# Side-chain replacements in a minibinder against a bacterial CBS domain-containing protein

The target is a bacterial CBS domain-containing protein.

Target sequence: MTTTIRQILDEKGYHIHSVPPDTIVYDAIKLMGEAGIGALLVMEDGRLAGIFSERDYTRKIVLMNRSSKDTRVSEIMTSKVLYMTADQTVDDCMAVMSKHHIRHLPVVENGKPIGMLSVMDVMRNVLMEKEFIISQLENYISGTG

Starting binder sequence: PSREERREAALQPLRERAFQEVVELFQYFFGDGDDDARGDRQRFKEEARQFLRRFRLAPAAFRRLYARLPN

Folding the sequences together gives this model.
Amino acid sequence: MTTTIRQILDEKGYHIHSVPPDTIVYDAIKLMGEAGIGALLVMEDGRLAGIFSERDYTRKIVLMNRSSKDTRVSEIMTSKVLYMTADQTVDDCMAVMSKHHIRHLPVVENGKPIGMLSVMDVMRNVLMEKEFIISQLENYISGTG
Amino acid sequence: PSREERREAALQPLRERAFQEVVELFQYFFGDGDDDARGDRQRFKEEARQFLRRFRLAPAAFRRLYARLPN
């Protein structure tokens, strides 16, 4: 699939949801709930320090018997963050998500995060592309009989 | 058969194959695992259901493909 990540961001928007590393986990979870999202970027001085997800919370707070009110995001976040660039394709994104079993990837340009892709964004794009292709084939086939 | 009937007969397999690919991708990302993406799974399942309705799949094909989506 040749759709670029830039094309998805042009449709979705370039919004970034982020918190500083010293954010209390409880507040980060609250923010995710209010925004309806499953992950946050962790940013320090304009740099990407990590990503914090519902998966981190489940595995590192719940299973570890820690308190979300006594733990900072930096203590349980994923600090080795895989990312994409806007010139890469949806196929590239799906391959990374599939290989590493991750559902959120930041998009970085010139060393700075400019957006985030989720599996939902990718799947929505796949659905739209299939609809478009079928519509074009319907038009083409209308002359065959 | 009419021109319309021939067109629909040619298109139905293409519609089904397109959605089958989407179902397979969904199953790969949201299969049986316990996971931390419950909200995303629910939202995508609703979008997939709307997609199925828009493609005018035969009722048996609709039921078969929709049933492959995980809860």

The structures and binding effects described here may be plausible, but all are computed and none is measured.

## The near end of helix 2 and the turn from helix 1

The first variant, F44M, is predicted to be tolerated, with no real change from the start. On binder helix 2, F44 rests against target M120, M123 and L127. Methionine keeps the target methionines and lets go of L127, while binder R43 settles against M120. The aromatic ring appears dispensable, but the starting design remains the incumbent, the best so far and the parent of the next variant.

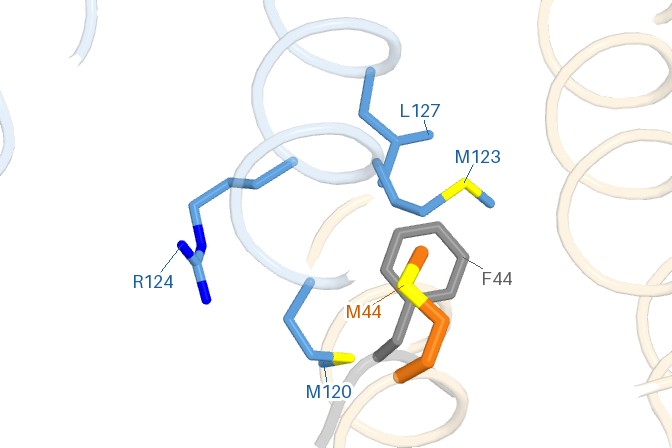
F44M beside target M120, M123, R124 and L127, with the old side chain gray, the new one orange and target residues blue. Here and below, any dashes link polar atoms that lie close in one sampled model; the description keeps to bonds found in a majority of the models.

F44L also comes out level with the incumbent by the score. Like methionine, leucine covers target M120 and M123 without reaching L127, so this patch seems to accept a branched nonpolar side chain as readily as a flexible one. F44 stays.

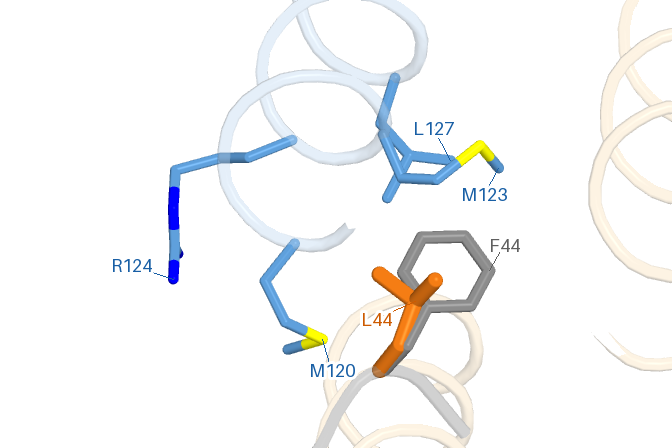
F44L with target M120, M123, R124 and L127.

D36Y+R43Y leaves predicted binding about where it was and is not kept. In the binder loop, D36 forms salt bridges with target R55 and R103; tyrosine gives these up and lies against target T58 and L63. On helix 2, Y43 packs against target M120, which the arginine only grazed, while binder F29 loses target M97 and S98. The new packing may roughly offset the losses.

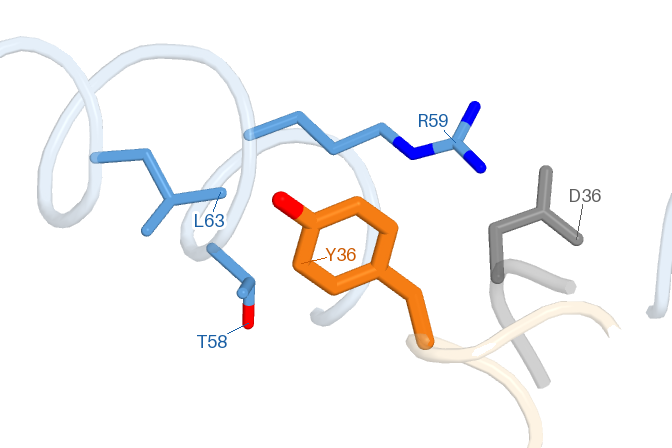
D36Y near target T58, R59 and L63, with the old binder laid onto the new pose.

F29Q+D36L is predicted to bind more weakly, and the incumbent stands. The variant cannot be placed on the target reliably, so there are no new contacts to read. Before the change, F29 on helix 1 sits against target M97, S98 and V119, and D36 pairs with target arginines. A polar amide in a largely nonpolar site and a leucine among positive charges are both plausible liabilities, but their effects cannot be separated.

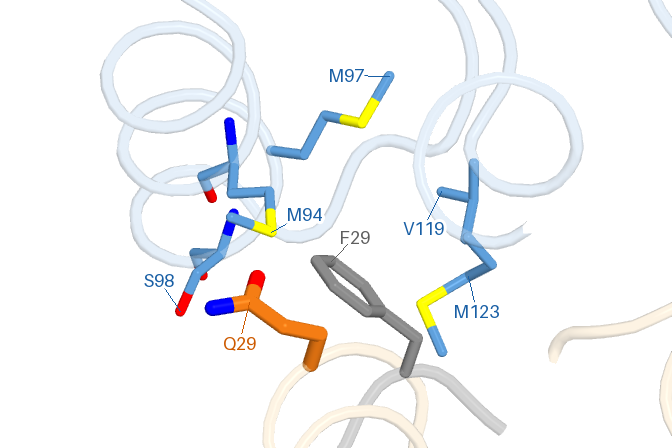
F29Q among target M94, M97, S98, V119 and M123, with the variant laid onto the earlier design's pose.

With F44A, the replacement is predicted to be tolerated, though it brings no gain and is left behind. Alanine touches only target M120, giving up M123 and L127. Meanwhile binder E47 reaches M120, and binder R56 pairs with target E138. Either these contacts compensate or the bulk at position 44 contributes little.

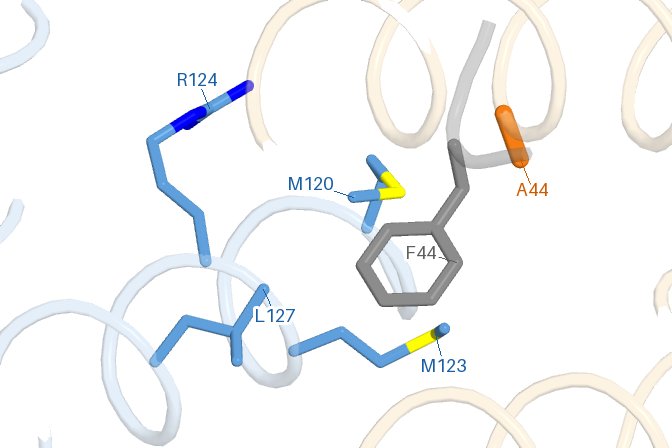
F44A facing target M120, M123, R124 and L127.

D35W+D36E is neither superior nor inferior by the score. Binder D35 has no stable partner, whereas tryptophan there lies against target R103. Glutamate at 36 preserves the charge yet loses the salt bridges to target R55 and R103. The loop seems to trade one way of meeting arginine for another, and the incumbent is unchanged.

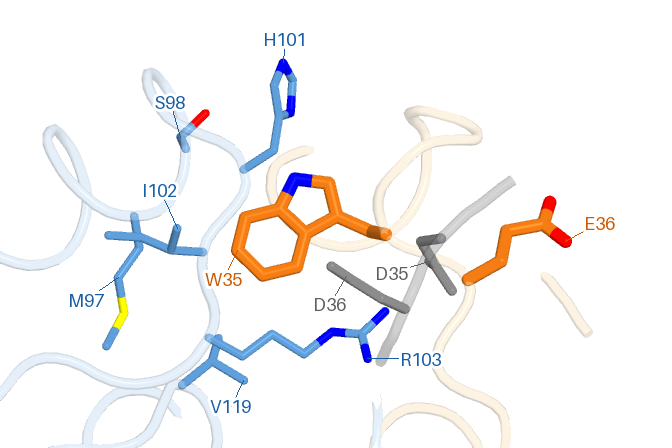
D35W+D36E near target H101, I102 and R103, with the old binder laid onto the new pose.

## Along the two helices

R7I+Y28E is predicted to bind more tightly and becomes the incumbent. The replacements sit at opposite ends of helix 1. I7 keeps the arginine's contact with target I141 and adds S142, while E28 retains the hydrogen bond to target S98 without the tyrosine's packing. Elsewhere, binder F29 gains target M123 and binder R56 pairs with target E138, although binder E8 also comes close to that like charge. This variant alone cannot say which replacement matters.

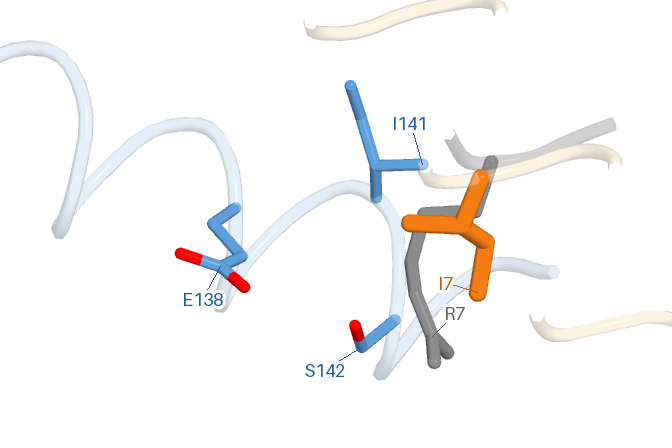
R7I beside target E138, I141 and S142.

L25A+F44M is predicted to weaken binding and is dropped. L25 on helix 1 spans target M123 and V126, but alanine reaches only M123; M44 again loses target L127. Binder F26 gains target M123 and binder D36 pairs with target R59, while binder D40 approaches the like-charged target E54. Since F44M alone was neutral in the starting design, the lost leucine packing is the likelier cause.

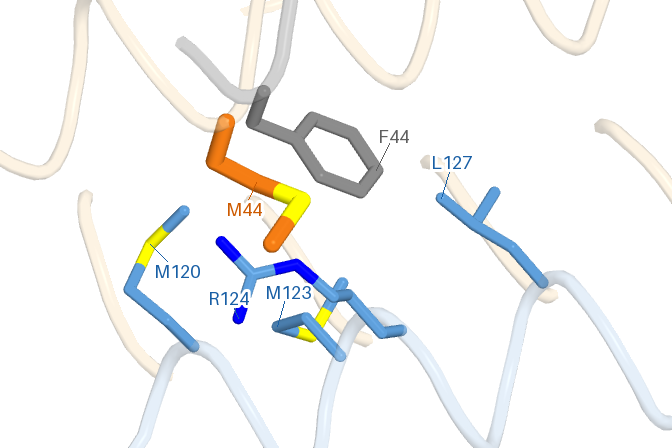
The F44M replacement of this pair, with target M120, M123, R124 and L127.

F55I is superior by the score and is carried forward. At the far end of helix 2, phenylalanine contacts target K130, E131 and I134, and isoleucine keeps E131 and I134. Binder V22 now meets K130, binder E47 packs against target R124, and binder D36 pairs with target R59. The close approach of binder E8 to target E138 also disappears. My inference is that the smaller nonpolar side chain lets the helices seat better.

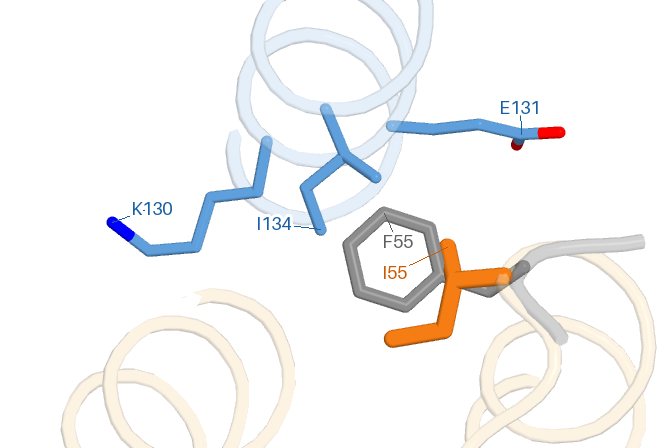
F55I against target K130, E131 and I134.

The pair E47Y+R54S is predicted to be damaging, so neither replacement is kept. In the incumbent, these helix 2 residues form salt bridges, E47 with target R124 and R54 with target E131. Tyrosine still lies against R124 and serine hydrogen-bonds to E131, but neither offers an opposite charge. Charge pairing probably matters along this edge, though the cost cannot be divided between the positions.

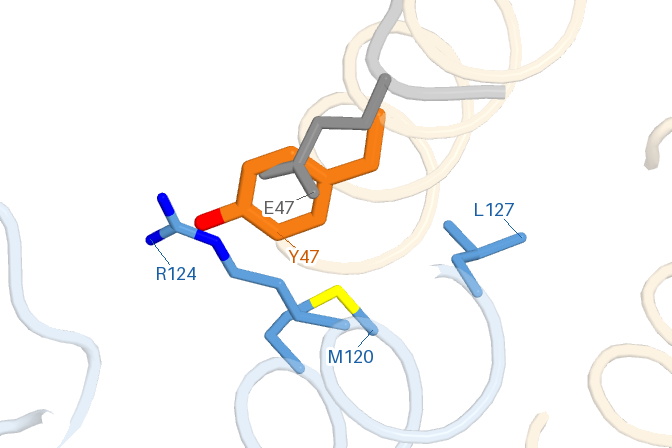
E47Y with target M120, R124 and L127.

V22W is inferior by the score, and valine stays. From helix 1, V22 fits against target L127 and K130. Tryptophan keeps L127, leaves K130, and both packs against target M123 and hydrogen-bonds to its backbone. Farther away, binder L11 loses target I141 and binder E47 loses its packing against target R124. The large ring may be winning local contacts by shifting the rest of the binder.

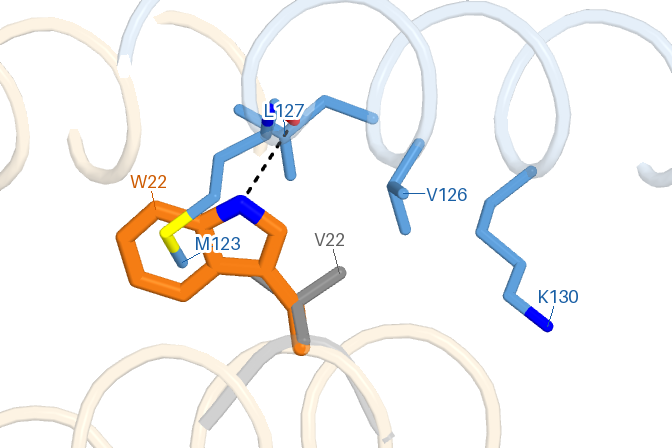
V22W among target M123, V126, L127 and K130.

## The start of helix 1

I7R, which restores the starting residue, is predicted to leave binding essentially unchanged. Isoleucine here touches target I141, and arginine touches both I141 and S142, presumably helped by its long aliphatic stem. Position 7 thus looks indifferent to this choice, which points to Y28E as the likelier source of the gain in R7I+Y28E. The incumbent keeps I7.

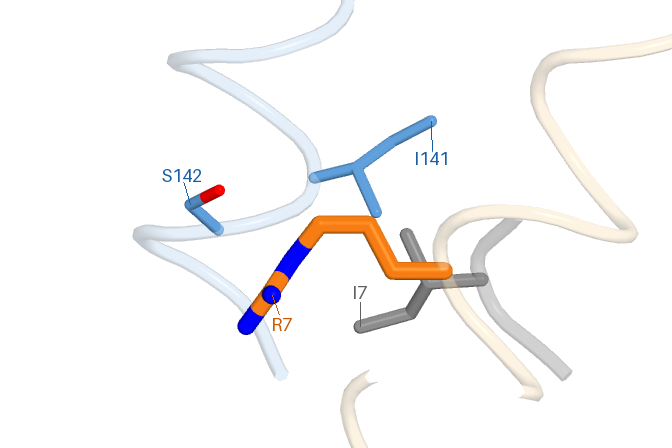
I7R next to target I141 and S142.

A10I is predicted to be advantageous and joins the incumbent. Alanine has no persistent contact, and isoleucine only brushes target I141. Binder V22 loses target K130, and binder R43 moves near the like-charged target R124. A little more nonpolar cover for I141 could help, but the contacts do not really explain the result.

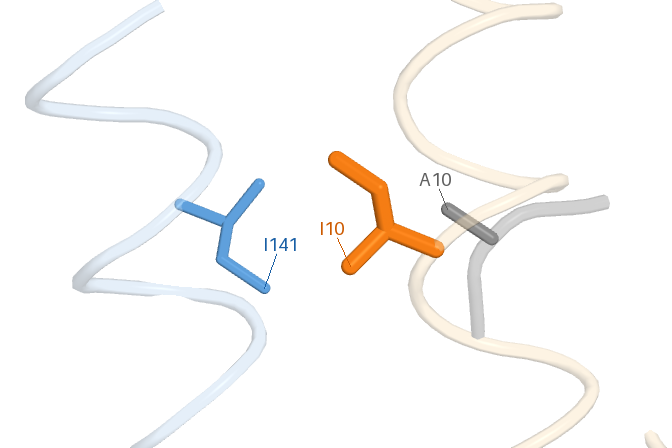
A10I alongside target I141.

## The face of helix 2 and the connecting loop

F51N is predicted to bind far more weakly and is discarded. On helix 2, F51 lies across target L127, K130 and E131, whereas asparagine reaches only L127. Binder L25, D34 and D40 also lose their contacts with target M123, R103 and M120, respectively, and new packing by binder R3, F26 and F30 evidently does not compensate. The ring looks like a central anchor, covering a leucine and the carbon stems of charged neighbours as a small polar amide cannot.

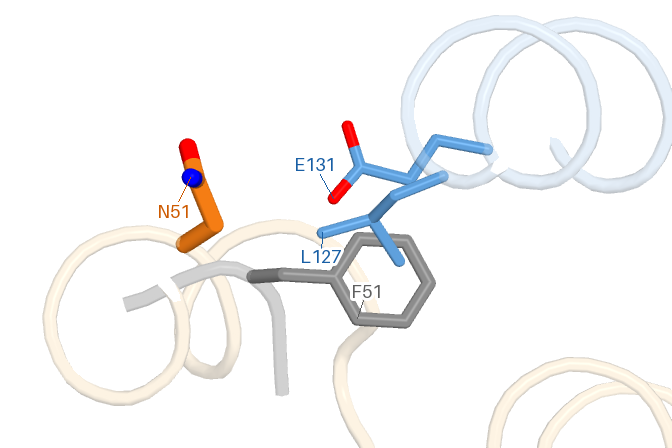
F51N near target L127 and E131, with the old binder laid onto the new pose.

E47V is predicted to weaken binding, so the incumbent retains glutamate. Valine packs against target M120 and R124 but cannot form the salt bridge to R124. Binder V22 regains target K130 and binder R43 pairs with target E54, while binder L25 and D40 lose target M94 and M120, respectively. Both tyrosine and valine at 47 preserve packing without charge, and both occur in inferior variants, suggesting that the carboxylate is what counts.

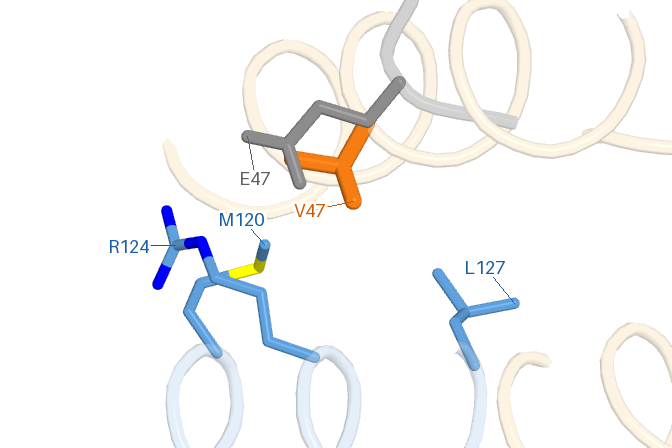
E47V beside target M120, R124 and L127.

D36S+F44M is predicted to strengthen binding, and both replacements are carried forward. In the loop, serine stays against target R55 and T58, exchanging the aspartate's salt bridges for a hydrogen bond to target R103. M44 holds target M120 and M123 and releases L127. Binder A37 gains R103, and binder F26 gains M123. The earlier neutrality of F44M hints that a small polar residue at 36 helps the loop settle, but the background has changed and D36S is not tested alone.

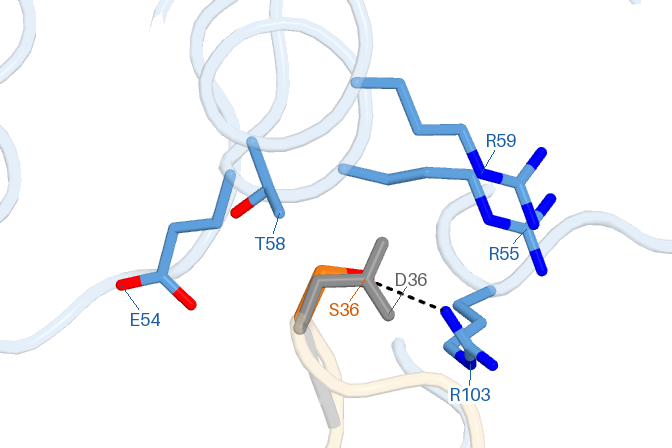
D36S with target E54, R55, T58, R59 and R103.

D35P+A48I is superior by the score and becomes the incumbent. Proline lightly touches target T58, where aspartate had no lasting contact, and may stiffen the loop. On helix 2, isoleucine packs against target L127, which alanine hardly reached. Binder V22 gains target K130 and binder S36 gains target E54, while binder F26 leaves target M123. Better filling around L127, a more ordered loop, or both could account for the gain.

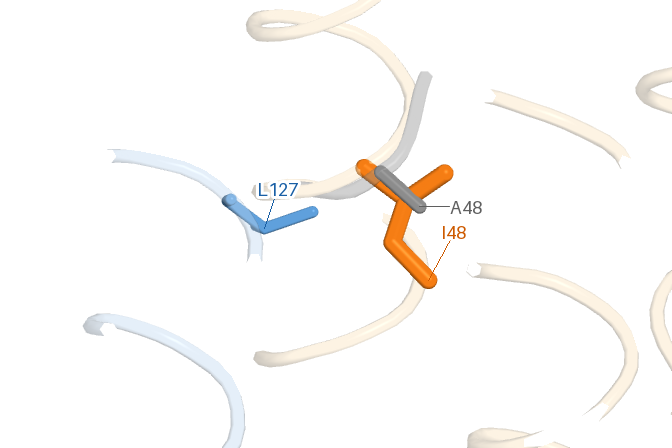
A48I facing target L127.

## The interface as a whole

The best design of the series carries R7I+A10I+Y28E+D35P+D36S+F44M+A48I+F55I. It is predicted to bind far more tightly than the start, and its interface is modelled with confidence.

Final binder sequence: PSREERIEAILQPLRERAFQEVVELFQEFFGDGDPSARGDRQRMKEEIRQFLRRIRLAPAAFRRLYARLPN

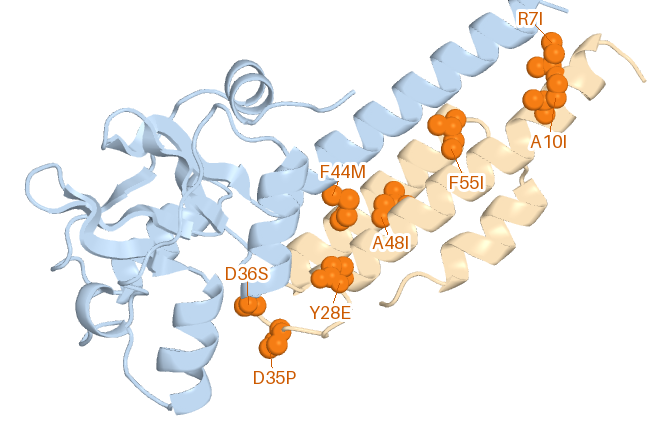
The whole final complex, with the target pale blue, the binder pale orange and side chains that differ from the start as orange spheres.

The predictions favor a closely fitted nonpolar face along the target helix that runs from V119 to I141. Binder F51, over target L127, K130 and E131, has the clearest claim to be an anchor. Around it, the preferred binder residues are a compact valine at 22 and isoleucine at 55, with another isoleucine at 10 near target I141. Binder L25, F29 and I48 extend this face, though their support comes from paired replacements. Position 44 accepts nonpolar side chains from alanine to phenylalanine, and position 7 takes isoleucine or arginine.

At the edges, the predictions favor complementary polar groups: binder E47 against target R124, probably binder R54 against target E131, and binder E28 hydrogen-bonded to target S98. In the final loop, binder D32 pairs with target R103 and binder D34 with target R55, R59 and R103, so position 36 can be small and neutral. The changes to avoid, by these predictions, are a small polar residue at 51, a bulky ring at 22 and loss of the acid at 47, and probably also shortening L25 or making position 29 polar.